Designing a minibinder against a DSP-PTPase phosphatase fusion protein

The target is the DSP-PTPase phosphatase fused to NAD+ kinase domain-containing protein from unclassified Gammaproteobacteria.

Target sequence: MFEEIKNFYRISDAIATAGQPTPEQFHDIKQEGFDVVINLARHDSPDAIEDEAAIVEGLNLDYVHIPVDFTAPALSDLKRFFATMDRYRFNNIFVHCACNWRVSAFIFLYQTVRCDVPVATSVRDLHAVWQPDETWLAFIDSILKHYNIDA

Starting binder sequence: QEPSLEEILRRVEEDPSPAALALAFKQVRQQARRGPTEAIQRAMDELEDALARLNGRSPEARRERRAADQ

A model of the two together, with the target as the first chain:
Amino acid sequence: MFEEIKNFYRISDAIATAGQPTPEQFHDIKQEGFDVVINLARHDSPDAIEDEAAIVEGLNLDYVHIPVDFTAPALSDLKRFFATMDRYRFNNIFVHCACNWRVSAFIFLYQTVRCDVPVATSVRDLHAVWQPDETWLAFIDSILKHYNIDA
Amino acid sequence: QEPSLEEILRRVEEDPSPAALALAFKQVRQQARRGPTEAIQRAMDELEDALARLNGRSPEARRERRAADQ
Repeated sequence: MFEEIKNFYRISDAIATAGQPTPEQFHDIKQEGFDVVINLARHDSPDAIEDEAAIVEGLNLDYVHIPVDFTAPALSDLKRFFATMDRYRFNNIFVHCACNWRVSAFIFLYQTVRCDVPVATSVRDLHAVWQPDETWLAFIDSILKHYNIDA
Repeated sequence: QEPSLEEILRRVEEDPSPAALALAFKQVRQQARRGPTEAIQRAMDELEDALARLNGRSPEARRERRAADQ
């Protein structure tokens, strides 16, 4: 079942997020009508799939890998993510990492910085997945200051 | 059948609610799947501007943030 992917959370009709899918679950992602998979996990993340790009592309889905260090997220990673989301703005986008923690934070920043969603609205999706730790709260605060977004 | 881009944008102009914008974005994306035209790209830009205004944000500021990432 599509919604049984680890830590699954649907953002909108066009965007769904999760932790690491199994190889078999990428078939479910294709059948749900997604066009692109964005993976924010590093190769050494729990349950990482060595051949993930080949599996996804074999299903005729686009694949974008933006490895984000969970202990040291960077503005440059976020900028690559923003550019990727903009590139696929007409498509159905599935975004995952290991546990949906990196993804939910990046989606929160995308919604507030690029989509002008109020922080009070977008924070609900973030907190449905996890309460960010001190490192990720500091990263979020630094990004909001960088883009002059009032919290 | 499927509404025109003009009709989609007119409905949002008349009712710029969160629900109306969500439907409009979905409808424009569905049309764009057959190939995004110039008209579809302009329609999406207009919907993004409307969303910014609904949320008390400046469309100009959004475009400036996007440009700064170039």

All structures and binding outcomes here are computed predictions, not measurements.

Problem 1: What is the predicted effect on binding of swapping the binder's arginine 33 to tyrosine? Solution: Negative. Arg33, on helix 2, forms a salt bridge with target Asp35. Tyrosine has no charge to offer, which may be the cause, but the variant cannot be placed reliably on the target.

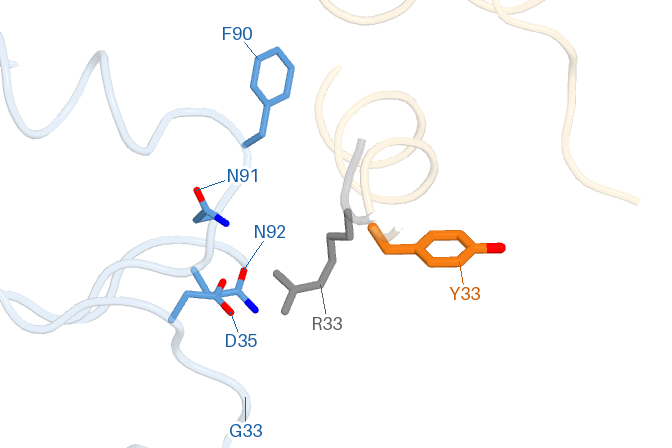
Arginine 33 to tyrosine near target Asp35 and Phe90, with the old side chain gray, the new one orange and target residues blue. The close-ups each come from a single predicted structure, whose polar contacts are dashed; the text goes by what most predictions agree on, which may be fewer bonds.

Problem 2: Is arginine 29 to tryptophan likely to strengthen binding? Solution: No, it is predicted to weaken it greatly. Arg29, on helix 2, rests against target Ala14 and Phe90. A broad, rigid ring may not fit where flexible arginine does, though the variant's position is too uncertain to tell.

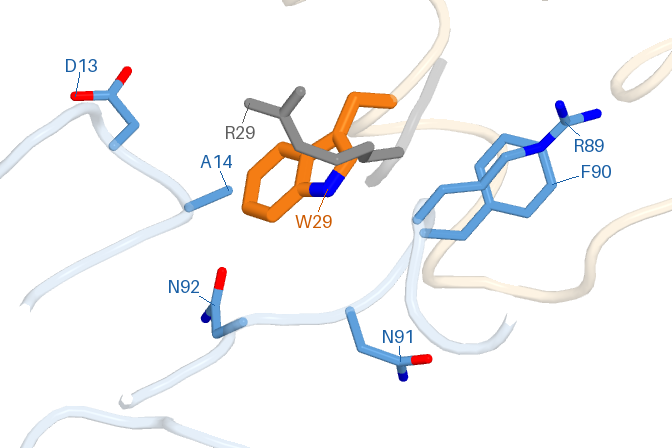
Arginine 29 to tryptophan, with target Ala14 and Phe90.

Problem 3: Is aspartate 69 to glutamate expected to be harmful or helpful? Solution: Very harmful, apparently. Asp69, on helix 4, touches target Lys79, pairs with target Arg114 and hydrogen-bonds to target Tyr147. The variant has no dependable bound arrangement. Since the charge is unchanged, the extra length is the likely trouble.

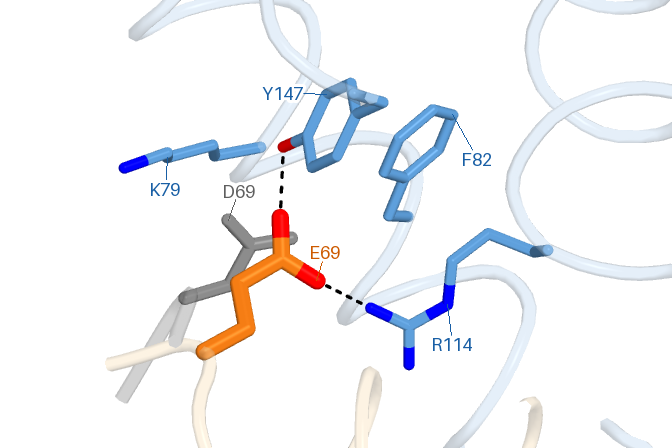
Aspartate 69 to glutamate, with target Lys79, Arg114 and Tyr147.

Problem 4: Does methionine 44 to phenylalanine make a better, worse or equivalent binder? Solution: A better one, by prediction, and it becomes the running best. Both side chains reach from helix 3 to target Arg89 and Phe90. The partners stay the same, so the flat aromatic ring probably just fits them more snugly.

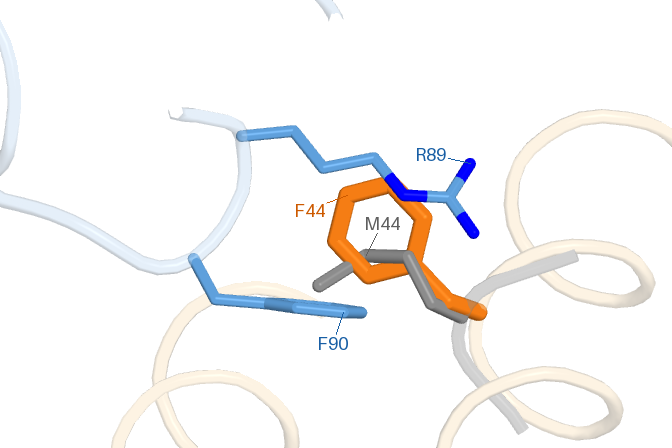
Methionine 44 to phenylalanine, with target Arg89 and Phe90.

Problem 5: Does isoleucine 40 to valine give better affinity than the running best has? Solution: No, computed affinity is about equal, and isoleucine stays. Ile40, on helix 3, touches target Phe90, while the shorter valine makes no lasting contact. That touch seems to contribute little.

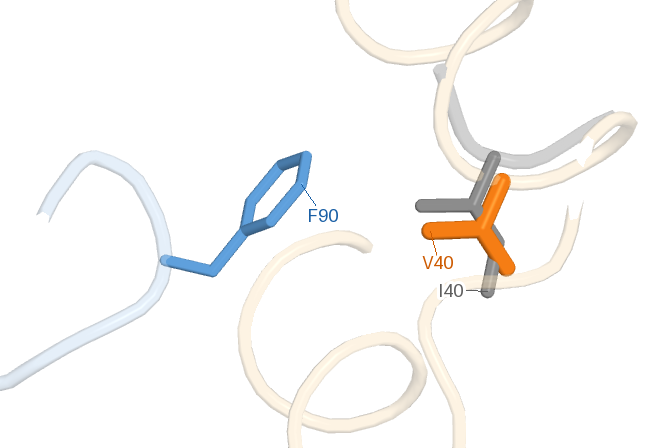
Isoleucine 40 to valine, with target Phe90.

Problem 6: How does asparagine 55 to leucine affect modelled binding? Solution: Very negatively. Asn55, on helix 3, hydrogen-bonds to the backbone of target Asp116 and lies against target Pro118. Leucine is similar in size, but its side chain cannot make that bond, perhaps explaining why no convincing complex emerges.

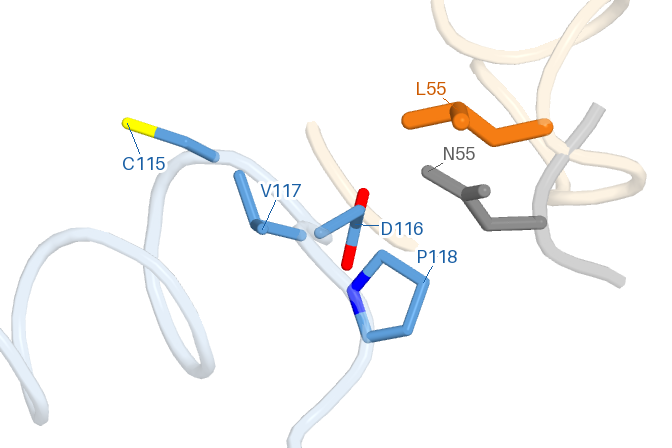
Asparagine 55 to leucine, with target Asp116 and Pro118.

Problem 7: Is leucine 51 to arginine predicted to strengthen binding? Solution: Yes, and the swap joins Phe44 in the running best. Leu51, on helix 3, only grazes target Cys115. Arginine settles against that residue and hydrogen-bonds to its backbone, so its longer reach and polar tip probably account for the gain.

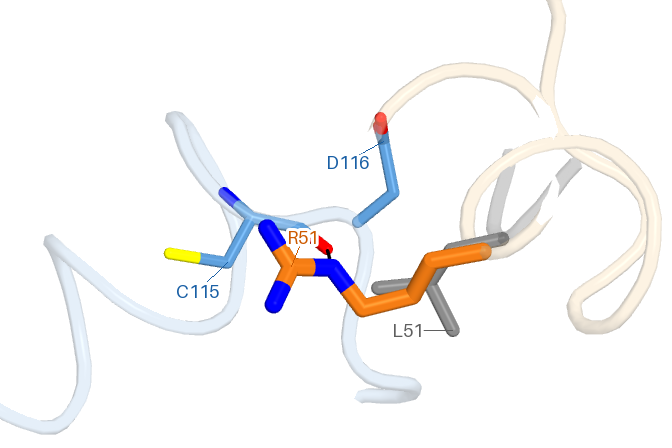
Leucine 51 to arginine, with target Cys115 and Asp116.

Problem 8: Is alanine 32 to threonine harmful or helpful? Solution: Harmful, according to the prediction. Either residue at this helix 2 position meets target Phe90, so the contacts do not explain the loss. Threonine's poorer fit to helical structure is one possibility.

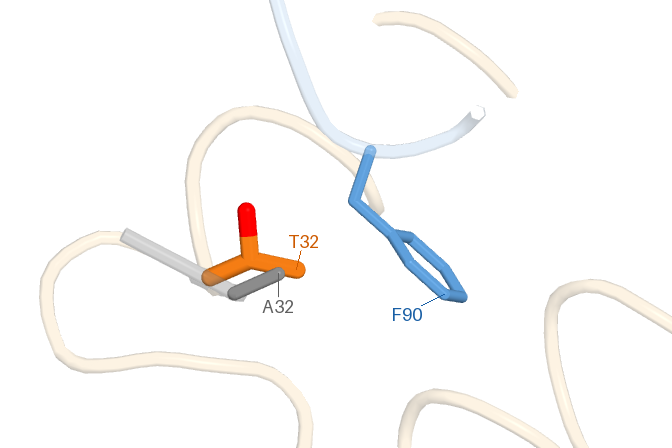
Alanine 32 to threonine, with target Phe90.

Problem 9: With arginine 57 to leucine, is the binder better, worse or equivalent? Solution: Far worse, as modelled. From a loop, Arg57 hydrogen-bonds to the target's Thr112 backbone, forms a salt bridge with its Asp116 and touches its Ile149. Leucine merely leans on Asp116. Binder Arg65 shifts its backbone bond from target Val113 to Thr112 and leaves Tyr147, while binder Arg66 loses its bridge to target Asp86. New contacts from binder Ala68 to target His146 and Tyr147 apparently cannot compensate.

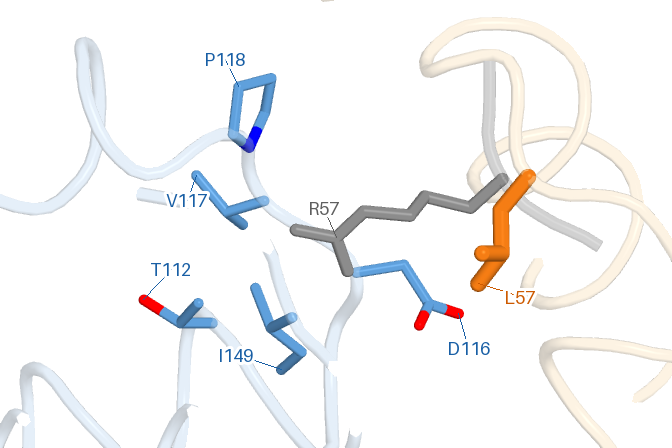
Arginine 57 to leucine, with target Thr112, Asp116 and Ile149.

Problem 10: Does arginine 51 to isoleucine improve on the affinity of the running best? Solution: No, predicted affinity is poorer. Isoleucine touches target Asp116 but gives up the packing and backbone hydrogen bond with target Cys115. This supports the idea that position 51 benefits from a long hydrogen-bond donor.

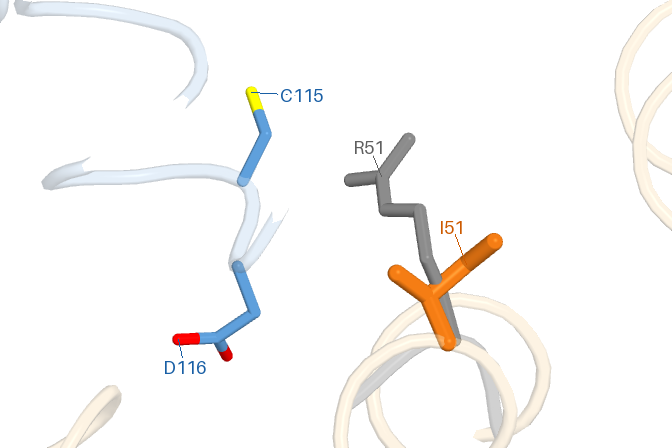
Arginine 51 to isoleucine, with target Cys115 and Asp116.

Problem 11: What is the computed effect of arginine 65 to leucine on binding? Solution: Negative. Arg65, on helix 4, bonds to the target's Val113 backbone, pairs with its Asp116 and lies against its Tyr147 and Ile149. Leucine keeps only Tyr147, and binder Ala52 also parts from target Asp116. Nonpolar contact alone seems insufficient here.

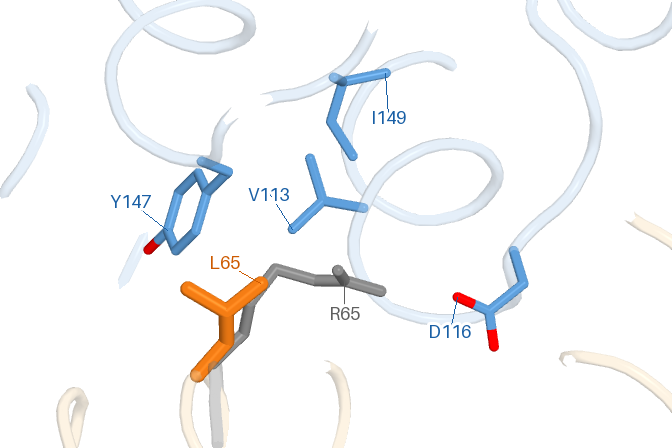
Arginine 65 to leucine, with target Val113, Asp116 and Tyr147.

Problem 12: Is glutamate 48 to lysine likely to tighten binding? Solution: No, it is expected to weaken it. Glu48, on helix 3, forms a salt bridge with target Arg89, whereas positively charged lysine finds no stable partner. Binder Arg66 no longer sits near the like charge of Arg89, but any relief seems too small to offset the lost bridge.

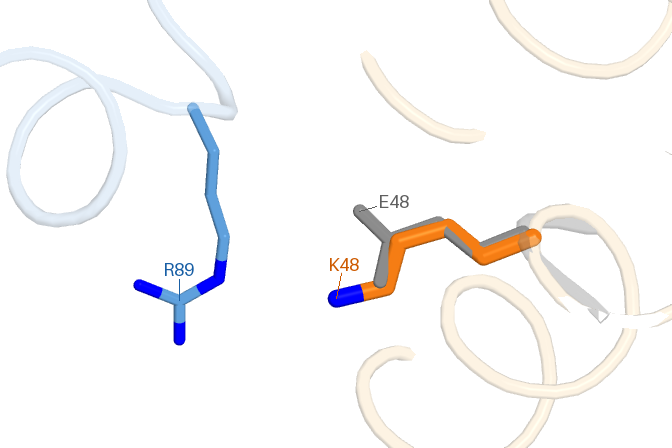
Glutamate 48 to lysine, with target Arg89.

Problem 13: Does aspartate 69 to glutamine help or harm predicted binding? Solution: It harms it badly. In the running best, Asp69 forms salt bridges with target Lys79 and Arg114 and a hydrogen bond with target Tyr147. Glutamine instead touches target Phe82 and hydrogen-bonds to Arg114. Lost charge and added length may both matter.

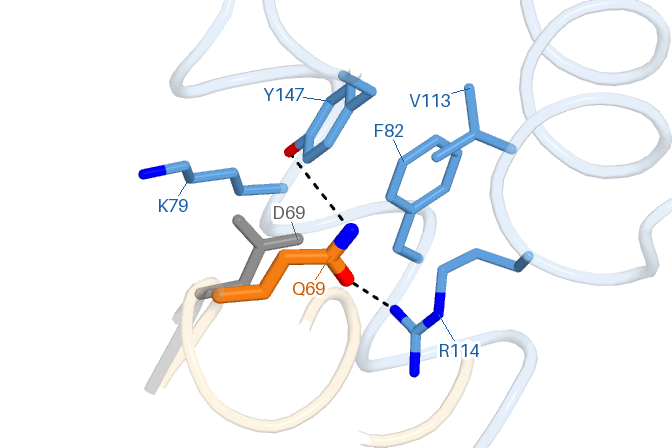
Aspartate 69 to glutamine, with target Lys79, Phe82 and Arg114.

Problem 14: Does arginine 29 to glutamate leave the binder better, worse or equivalent? Solution: Much worse, by prediction. Glutamate does not keep arginine's hold on target Ala14 and Phe90, and binder Lys26 and Ile40 lose touch with target Asp13 and Phe90, respectively. A shorter side chain, possibly repelled by Asp13, may loosen this whole patch.

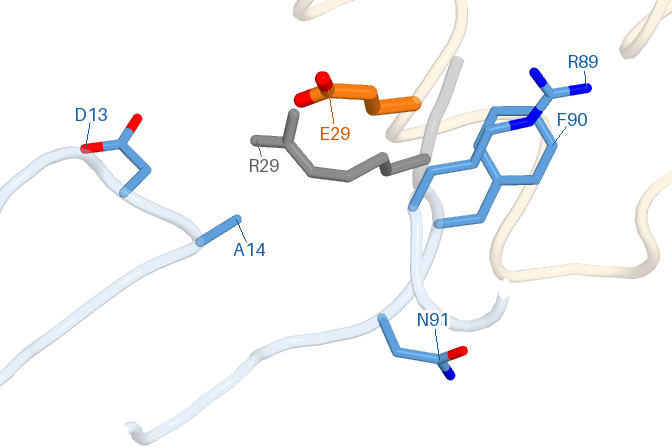
Arginine 29 to glutamate, with target Asp13, Ala14 and Phe90.

Problem 15: Does arginine 57 to glutamate give higher affinity than the running best has? Solution: No, far poorer modelled affinity, with no trustworthy placement on the target. Glutamate cannot donate arginine's hydrogen bond to target Thr112, and it presumably repels target Asp116 where arginine attracts it.

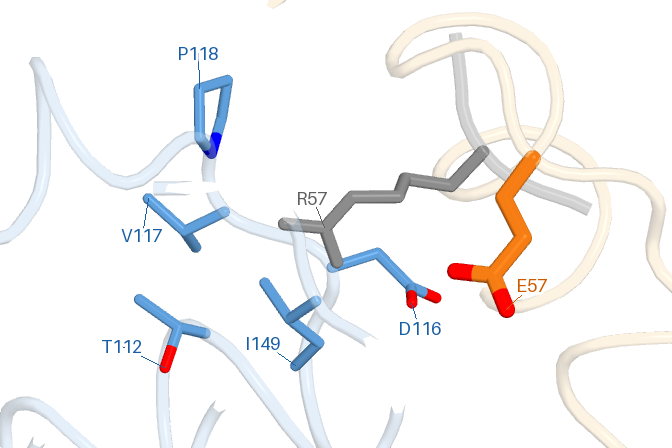
Arginine 57 to glutamate, with target Thr112 and Asp116.

Problem 16: What effect is arginine 62 to glycine expected to have on binding? Solution: A negative one. Arg62, on helix 4, lies against target Asp116 in a salt bridge, which glycine gives up. Binder Arg57 gains a bond to the target's Val117 backbone, but binder Arg66 loses its bridge to target Asp86, along with its closeness to target Arg89. Glycine may also loosen the helix.

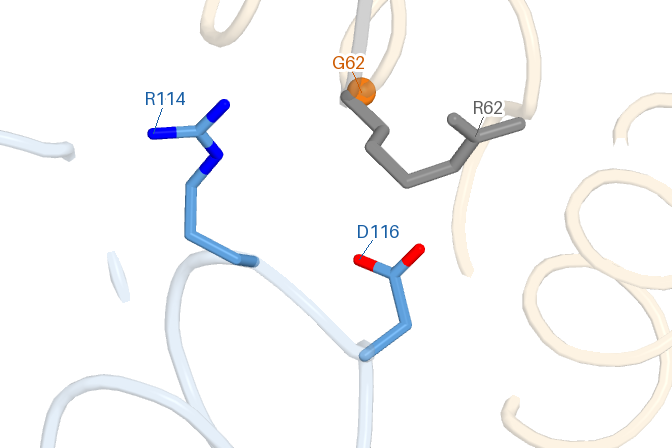
Arginine 62 to glycine, with target Arg114 and Asp116.

Problem 17: Is aspartate 69 to asparagine likely to strengthen binding? Solution: No, predicted binding weakens sharply. Asparagine keeps the hydrogen bond to the target's Tyr147 and touches its Lys79 and Phe82, but the salt bridges to its Lys79 and Arg114 disappear. Binder Arg62 also loses its bridge to target Asp116. With size nearly unchanged, the missing charge is the likely cause.

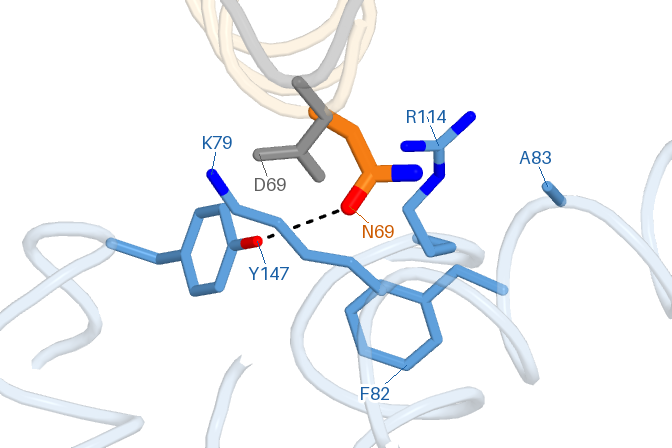
Aspartate 69 to asparagine, with target Lys79, Arg114 and Tyr147.

The overall best design carries methionine 44 to phenylalanine and leucine 51 to arginine. It is predicted to bind far better than the start, and its interface is modelled with confidence.

Final binder sequence: QEPSLEEILRRVEEDPSPAALALAFKQVRQQARRGPTEAIQRAFDELEDARARLNGRSPEARRERRAADQ

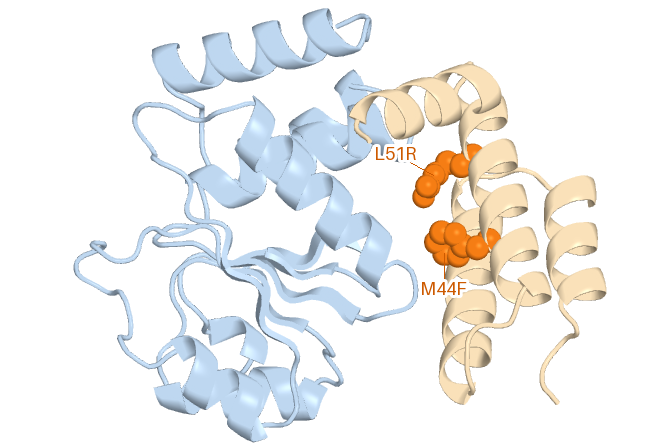
The final complex, with the target pale blue, the binder pale orange and the swapped side chains Phe44 and Arg51 as orange spheres.

What does this target want from a binder? Around target Arg89 and Phe90, the predictions favor a binder with aromatic Phe44, small Ala32, long Arg29 and acidic Glu48, while position 40 accepts isoleucine or valine. They also prefer arginine to tyrosine at position 33, although its salt bridge is absent from the final interface.

Along the target stretch from Thr112 to Pro118, they favor hydrogen-bond donors and positive charge. Binder Arg51, Asn55, Arg57 and Arg65 bond to the target backbone, and Arg57, Arg62 and Arg65 pair with target Asp116. Beside target Lys79, Arg114 and Tyr147, they favor aspartate at binder position 69, apparently for both its short length and its charge.

The predictions argue against replacing these polar contacts with nonpolar side chains or glycine, reversing the charge at binder positions 29, 48 or 57, putting tryptophan at 29, or trading Asp69 for even a close chemical relative.